# Shaping a minibinder against a Saprospiraceae ATPase

A lone phenylalanine marks this site on an ATPase from a Saprospiraceae bacterium. It sits in a strand, flanked by helices that mix hydrophobic and polar side chains. The starting design was a 64-residue minibinder. All structures and effects on binding described here were computed, and none has been tested by experiment.

Target sequence: MQKIIITGPESTGKTTLAKQLAERFDGIWIEEYARTYIQKINRLYEEKDLLLIAQEQLRQMEAKEKTNPEYLFCDTGLLVLKVWSLYKYKRCDPWIVEKLAQQKVTLYFLCGIDVPWEFDVQREHPQQRTELYQIYKAELQKLKTPFVELSGNATERLNVASAIITCLAKIPKDRH

Starting binder: EVYVRLYVPDEDQAEELARRITQTLRRAFRRSDSRVYFSVEVLSDPSLDTPYIRFTIVITRARR

Co-folded model of the target and the binder:
């Protein structure tokens, strides 16, 4: 089973890419639970809500994993909850940290803000999106899982992601 | 231009993985107006438990 997580800041095309990959590889797509949860509570979320979201997101992921699909494509996974915890509260519930580290993920895709100049290490861009992107990148580096920064339009991202997934599926390190 | 940055934990097969991914991308883009170039960079950061190998792959669209 190949578990692939598509993550990144808001409005970077994560959901579109996850759905397209699931269609192309005949895999299972798992939606981001946070979006549904926050819409339902009809109030500003609090730190405790991030833990509740993480618990349900993990439950949904594990339920689909039990069907033993060849490909599982997760929209955001657990990483988003750690990133927002650190960004907003400067700390993260130990349960989220532990479960995130225990996950067996084949590959993360980090959806970029879509600018070539970001590649050149820009001088000033004090936008919330840029700051969040750097937190995502820093946290991914700690997970010791391969990850890919994606740029380009939707078609380019899909084609690049597809090629990488196909290549990694042929790596003999994973046993069955 | 499209830039792809792949980060891999420093493992015995890291460079071989990069070569295989680059070959796969070249095949995927061979039937388009694109060319695929790559470079390999080893990143050593004392604050990390394990260094990362960064592969920068550039996909350049050749307009005709």
């Amino acid at each position: 089973m190949q578990k692939i997580i598509i993550t990144g800041p808001e409005s970077t095309g994560k959901t579109t890419l996850a759905k397209q990959l699931a269609e192309r590889f005949d895999g299972i797509w798992i939606e981001e639970y946070a979006r549904t949860y926050i819409q339902k509570i009809n109030r500003l979320y609090e730190e405790k809500d991030l833990l509740l979201i993480a618990q349900e997101q993990l439950r949904q992921m594990e339920a689909k994993e039990k069907t033993n699909p060849e490909y599982l494509f997760c929209d955001t996974g657990l990483l988003v909850l750690k990133v927002w915890s650190l960004y907003k509260y400067k700390r993260c519930d130990p349960w989220i940290v532990e479960k995130l580290a225990q996950q067996k993920v084949t590959l993360y895709f980090l959806c970029g803000i879509d600018v070539p100049w970001e590649f050149d290490v820009q001088r000033e861009h004090p936008q919330q999106r840029t700051e969040l992107y750097q937190i995502y990148k820093a946290e991914l580096q700690k997970l010791k899982t391969p990850f890919v920064e994606l740029s380009g339009n939707a078609t380019e991202r899909l084609n690049v992601a597809s090629a990488i997934i196909t290549c990694l599926a042929k790596i003999p390190k994973d046993r069955h | 231009e499209v830039y792809v940055r792949l980060y891999v934990p420093d493992e015995d097969q890291a460079e071989e993985l990069a070569r295989r991914i680059t070959q796969t991308l070249r095949r995927a883009f061979r039937r388009s107006d694109s060319r695929v170039y790559f470079s390999v960079e080893v990143l050593s950061d004392p604050s990390l438990d394990t260094p990362y190998i960064r592969f920068t792959i550039v996909i350049t669209r050749a307009r005709r």

The binder's first strand paired with the target strand carrying F147, V148 and E149, while its helix lay along the target helix bearing V160, A163 and C167. Each variant was made from the current lead, initially the starting design, and compared with it.

## The helix face and the paired strands

The first variant combined L25M and I59E. In the binder's helix, L25 rested against target V160 and A163, while I59, in the third strand, grazed V160. It was a poorer predicted binder, and the model could not place it reliably. A glutamate beside a hydrophobic patch may have been costly, although the changes were not separated.

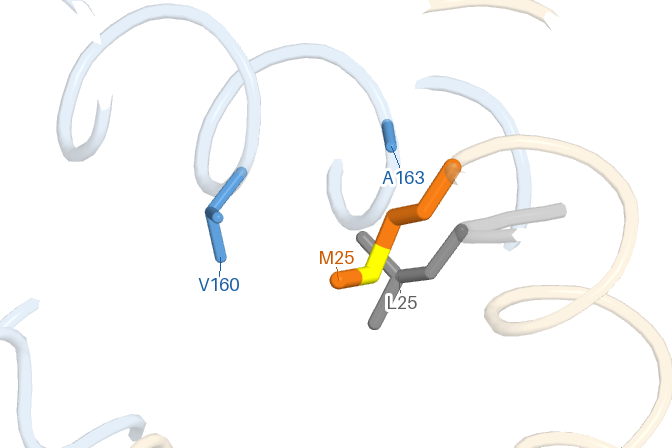
L25M near target V160 and A163, with the old side chain in gray, the new one in orange and target residues in blue. The close-ups each come from a single predicted structure, whose polar contacts are dashed; the discussion ignores those that don't recur across predictions.

Next came Y7K and Y52H. Binder Y7 paired its backbone with target F147, lay against that residue and hydrogen-bonded to K137 and E149. Binder Y52 touched target Q141 and F147 and hydrogen-bonded to the L140 backbone. The result was a poorer predicted binder with no dependable pose. Losing both tyrosines perhaps left too little cover for F147.

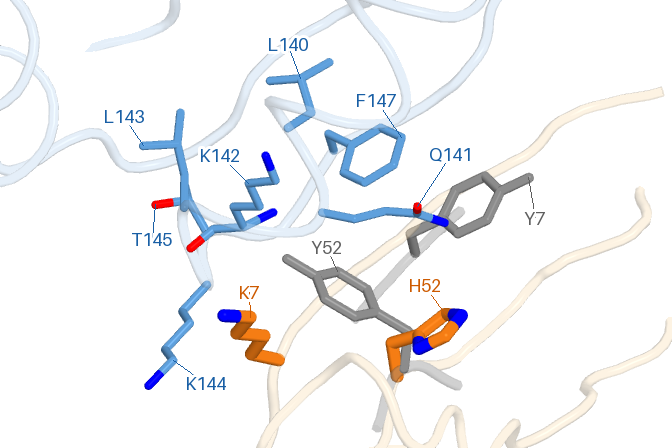
Y7K and Y52H, laid onto the earlier design's pose, near target L140, Q141 and F147.

V2L altered a first-strand valine touching target E156, and L48Y a loop leucine with no lasting target contact. Together they gave a better predicted binder, which became the current lead. L2 reached target S151 as well as E156, and Y48 settled against A138 and Q141. Binder F29 also gained contact with target E156 and N159, though binder R61 lost its salt bridge to E156. Either larger side chain may have helped by extending the interface.

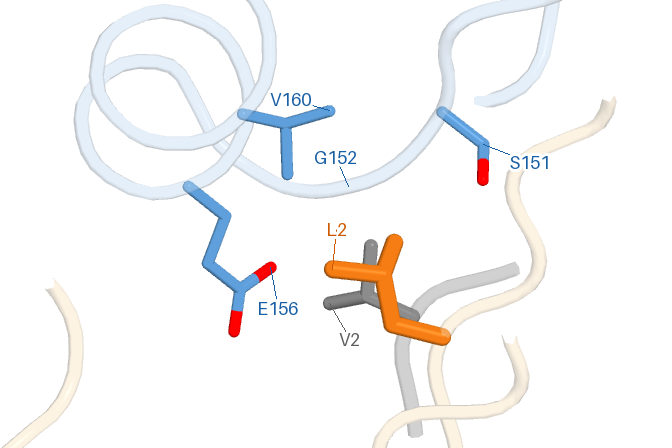
V2L beside target S151, G152, E156 and V160.

## Along the binder's helix

Q13I, L17W, T24F and F29Y were introduced together. Binder Q13 skimmed target I171, L17 met L168 and I171, T24 met A163, and F29 covered E156, N159 and V160. This variant was a poorer predicted binder. W17 and F24 touched more of the target, but I13 and Y29 made no consistent contact. The added bulk may have unseated the helix near position 29.

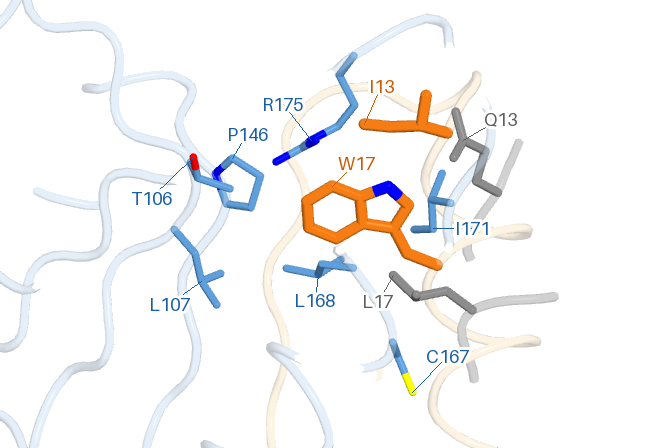
L17W and Q13I near target P146, L168 and I171.

T24A and A28N changed helix residues that respectively touched target A163 and brushed N159. A better predicted binder emerged and took over as the current lead. A24 kept the A163 contact, while N28 lay against target N159 and formed hydrogen bonds involving each residue's backbone. Asparagine's neutral amide can both donate and accept such bonds, which plausibly suited this polar spot, though T24A may also have contributed.

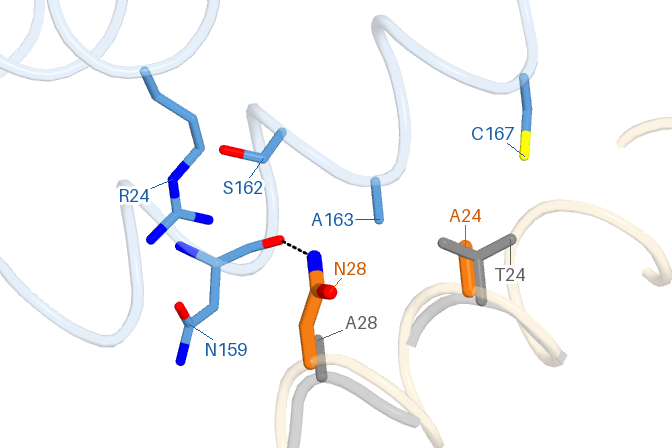
A28N and T24A beside target N159, S162 and A163.

Another variant carried L2F, A24V, N28K and F29M. Binder L2 had touched target S151 and E156, A24 had touched A163, N28 had bonded to N159, and F29 had spanned E156, N159 and V160. It proved a far poorer predicted binder. F2 added target G152 and V24 added C167, but M29 had no steady partner. K28 gave up the hydrogen bonds and approached the target's positively charged R24. Repulsion and the lost aromatic contact probably outweighed the gains.

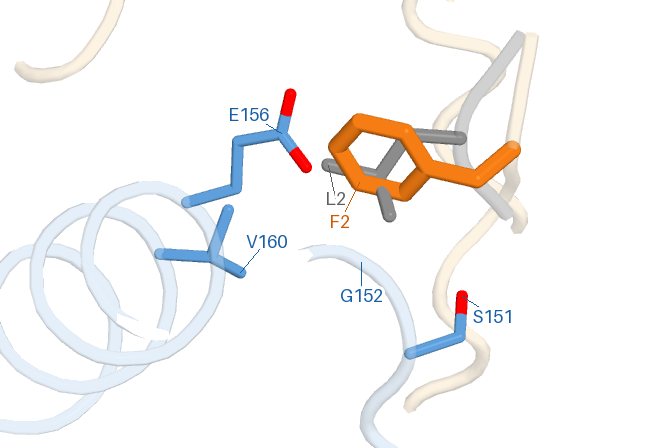
L2F beside target S151, G152 and E156.

L17T shortened the leucine resting on target L168, and N28E replaced the asparagine bonded to target N159. The pair made a poorer predicted binder. T17 scarcely reached L168, and E28 touched N159 without hydrogen bonding. Both losses are plausible causes, and a charge opposite to that of target R24 was not enough to offset them.

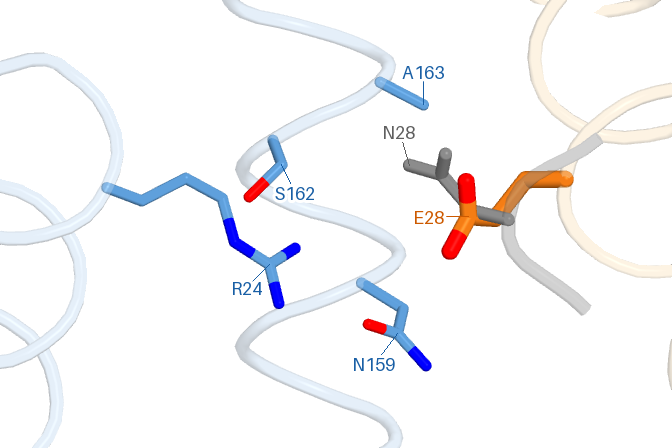
N28E near target R24, N159 and A163.

## Loops and the first strand

Q13G and R64Q affected a binder loop residue that grazed target I171 and a terminal residue with no sustained contact. This was a far poorer predicted binder. Neither new residue engaged the target, yet binder N28 lost its hydrogen bonds to target N159 and binder L25 left A163. Local contacts do not explain so large an effect, although glycine may have loosened the approach to the helix.

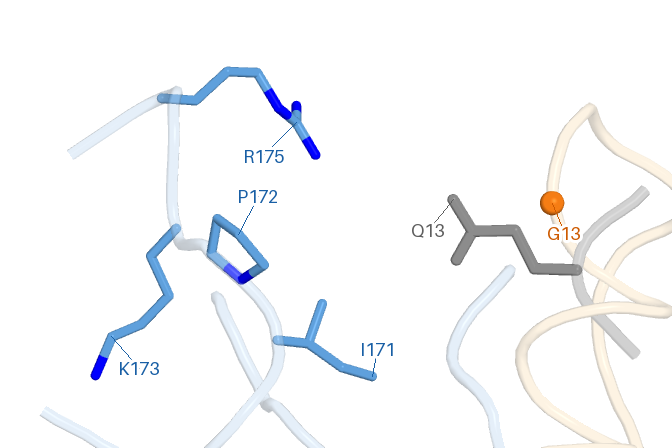
Q13G near target I171, P172 and K173.

R5L replaced an arginine that touched target E149 and paired with its backbone, while Y48W replaced the tyrosine against target Q141. The variant was a poorer predicted binder. L5 preserved both interactions, but W48 only skimmed Q141, and binder L6 lost target V148. The larger ring may have fitted the loop site less well.

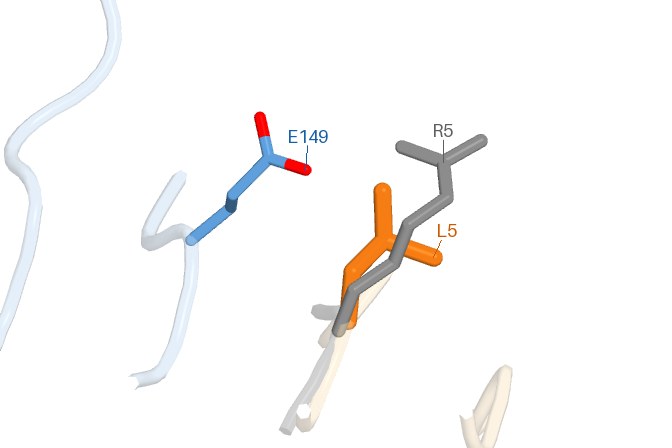
R5L opposite target E149.

R5Y and L6K changed neighbors in the binder's first strand, the former paired with target E149 and the latter resting on V148. They produced a far poorer predicted binder whose position on the target was uncertain. Strand side chains alternate in direction, and lysine at position 6 would probably put a charge against the hydrophobic V148, though Y5 could share the blame.

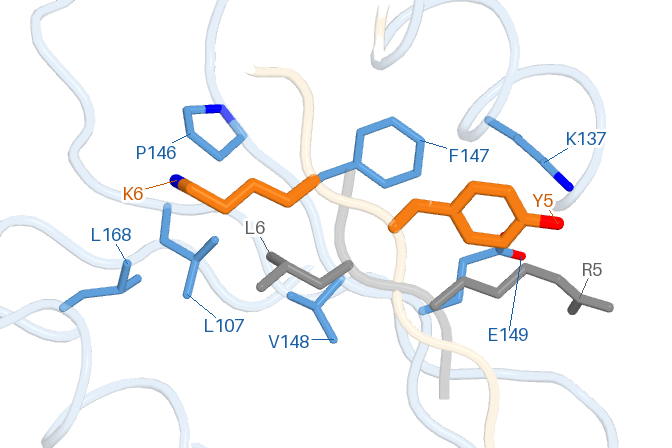
R5Y and L6K near target F147, V148 and E149.

R5D reversed the charge opposite target E149, and Y7H shrank the ring that contacted target K137, F147 and E149. The variant was about as good a predicted binder as the current lead, which was retained. D5 kept the backbone pairing despite lying near the like-charged E149. H7 lost K137 but preserved the F147 contacts and the hydrogen bond to E149. Backbone pairing seemed to matter more here than charge matching.

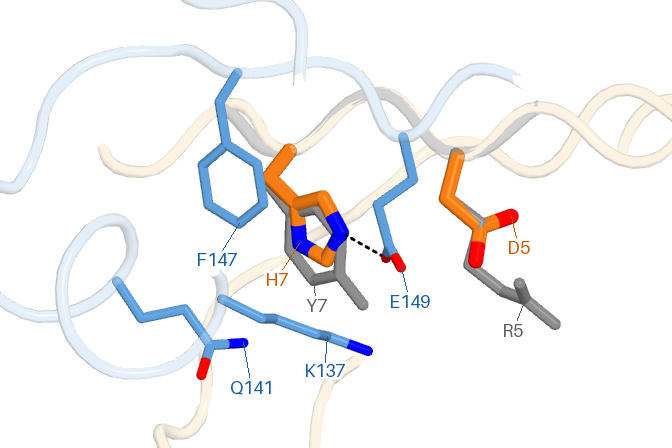
Y7H and R5D near target K137, F147 and E149.

L6M, A24D, F29W and Y48A came next. Binder L6 had contacted target V148, A24 had met A163, F29 had covered E156, N159 and V160, and Y48 had leaned on Q141. The combination was a poorer predicted binder. M6 added target I164, D24 added C167 and W29 kept the same partners, but A48 hardly reached Q141 and binder N28 lost its hydrogen bonds. Aspartate against a nonpolar surface and the missing loop ring were both possible liabilities.

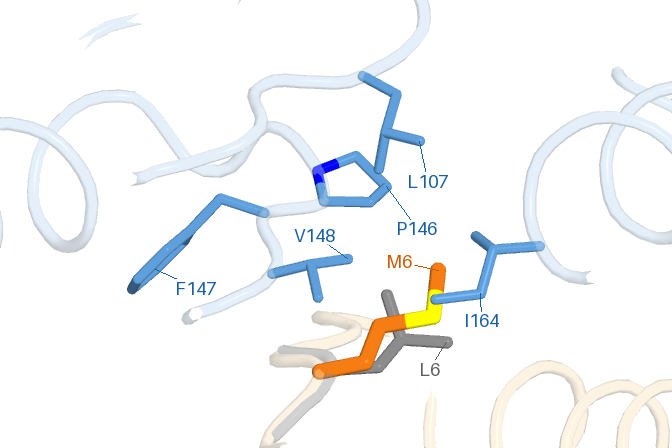
L6M near target V148 and I164.

Y3Q was paired with R5D, at binder positions whose backbones bonded to target S151 and E149, respectively. The outcome was neither a clearly better nor a clearly poorer predicted binder, and the current lead stayed. Both backbone interactions survived, with D5 again close to E149. These positions apparently contributed mainly through their backbones.

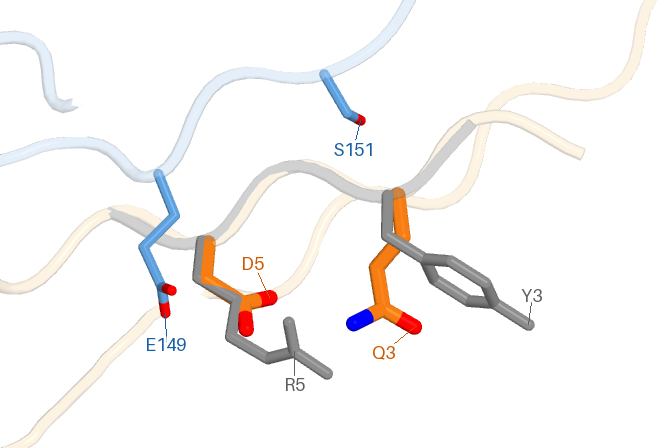
R5D and Y3Q opposite target E149 and S151.

## Where strand and helix share the surface

One variant joined D12S, L17F, N28D and I57L. Binder D12 had no regular contact, L17 touched target L168, N28 bonded to N159, and I57 brushed V160. A far poorer predicted binder resulted. F17 added target I171, and S12 and L57 changed little, but D28 lost N159 and merely grazed A163. Binder A24 also left A163, suggesting a shifted helix. Aspartate resembles asparagine in shape, but its side chain cannot normally donate a hydrogen bond.

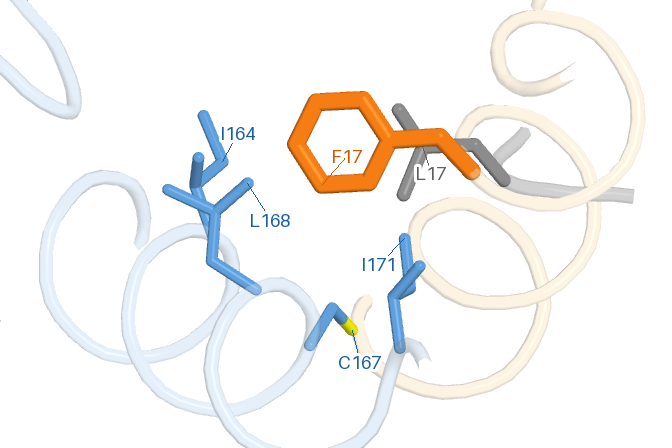
L17F near target C167, L168 and I171.

V4W, L17Q, I21V and Y48L altered the binder's contacts with target V160, L168, the I164 and C167 pair, and Q141, respectively. The variant was a far poorer predicted binder, and no trustworthy complex emerged. Tryptophan may have crowded V160, while glutamine and valine offered less hydrophobic surface along the helix. No single change could be held responsible.

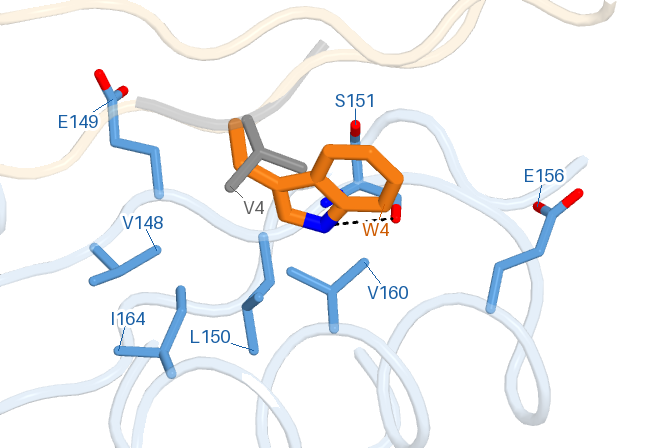
V4W near target V148, V160 and I164.

R5M and L6P changed strand residues facing target E149 and V148, alongside R20K and L25T at helix positions touching target C167 and the V160 and A163 patch. This made a far poorer predicted binder, without a reliable placement. Proline lacks a backbone amide hydrogen and fits poorly within strands, so it may have disrupted the binder's sheet. Threonine could also have thinned the hydrophobic contact.

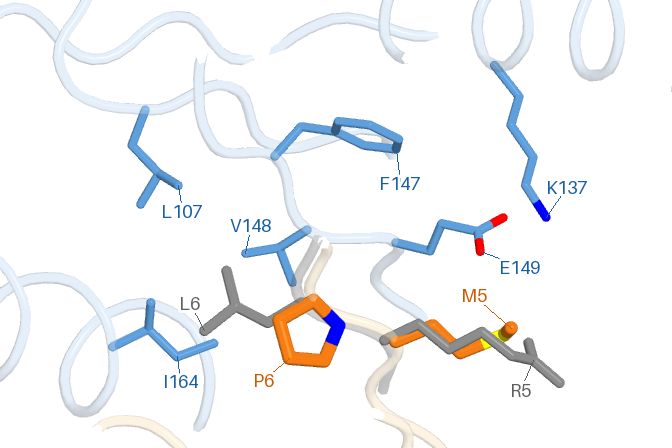
R5M and L6P, laid onto the earlier design's pose, near target F147, V148 and E149.

L2H, R5V, P9W and L17F were then combined. Binder L2 had touched target S151 and E156, R5 had paired with E149, P9 had met P146, and L17 had met L168. The design was a far poorer predicted binder. H2 hydrogen-bonded to target E156 and the G152 backbone, V5 kept the pairing, and F17 added I171. However, W9 traded P146 for K144, and binder N28 loosened its hold on target N159. Removing proline may have reshaped the loop, a cost the new hydrogen bonds did not appear to repay.

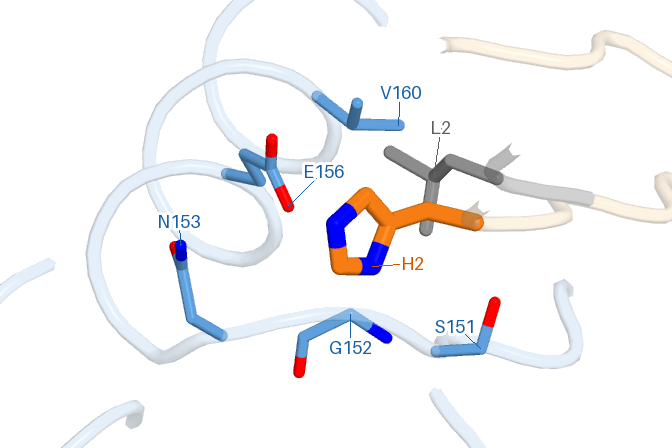
L2H beside target S151, G152 and E156.

R5D and Y7H returned with L25M and I57L. Binder R5 had paired with target E149, Y7 had contacted K137, F147 and E149, L25 had covered V160 and A163, and I57 had grazed V160. The variant was a better predicted binder and became the current lead. D5 and H7 behaved as before, while M25 and L57 kept their predecessors' partners. Binder L2 gained target G152 and binder P9 gained K144 and T145, although binder N28 lost its backbone hydrogen bond.

Since R5D with Y7H had made little difference, M25 and L57 may have improved the fit, alone or together with that pair. The contacts do not settle this. The result also suggests that I59E was the liability when L25M first appeared, though the background had since changed.

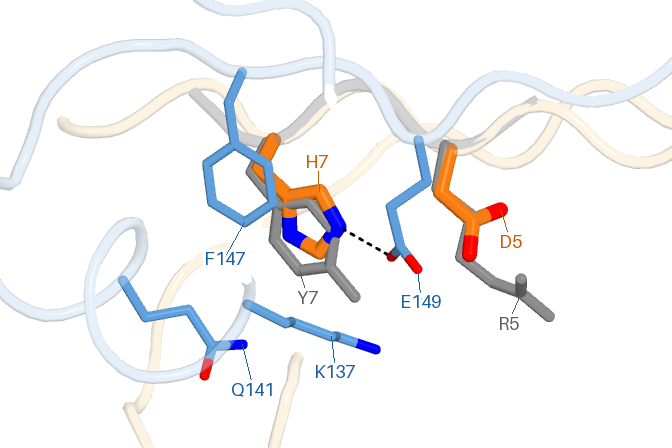
Y7H and R5D beside target K137, F147 and E149.

## The assembled interface

That variant was the best overall and a far better predicted binder than the start, with a confidently modeled interface. It carried V2L, R5D, Y7H, T24A, L25M, A28N, L48Y and I57L.

Final binder: ELYVDLHVPDEDQAEELARRITQAMRRNFRRSDSRVYFSVEVLSDPSYDTPYIRFTLVITRARR

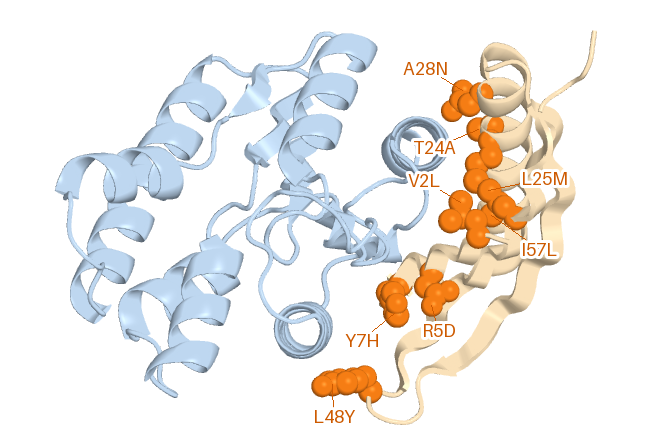
The final complex, with the target in pale blue, the binder in pale orange and side chains differing from the start as orange spheres.

## What this target wants from a binder

The predictions favor an intact strand whose backbone pairs with target S151, E149 and F147 through binder positions 3, 5 and 7. Position 3 accepted glutamine and position 5 accepted aspartate, while position 7 suited tyrosine or histidine, rings able to cover F147 and bond to E149.

They also favor moderately sized hydrophobic side chains over the target's nonpolar patch: binder V4 and either leucine or methionine at 25 against V160, L6 against V148, I21 against I164 and C167, and L17 against L168. A small residue at binder position 24 suited target A163. Toward the edges, the preferred binder residues were L2 and F29 near target E156, a neutral N28 at N159, P9 at P146 and Y48 at Q141.

The models argue against charges at binder positions 6, 24, 28 and 59, proline within the pairing strand, glycine at 13, and bulky or polar replacements at 17. These cautions are inferences, because every variant combined changes. Enlarging a side chain often added contacts without giving a better predicted binder, especially when the contacts of binder N28 or F29 were weakened in the same variant.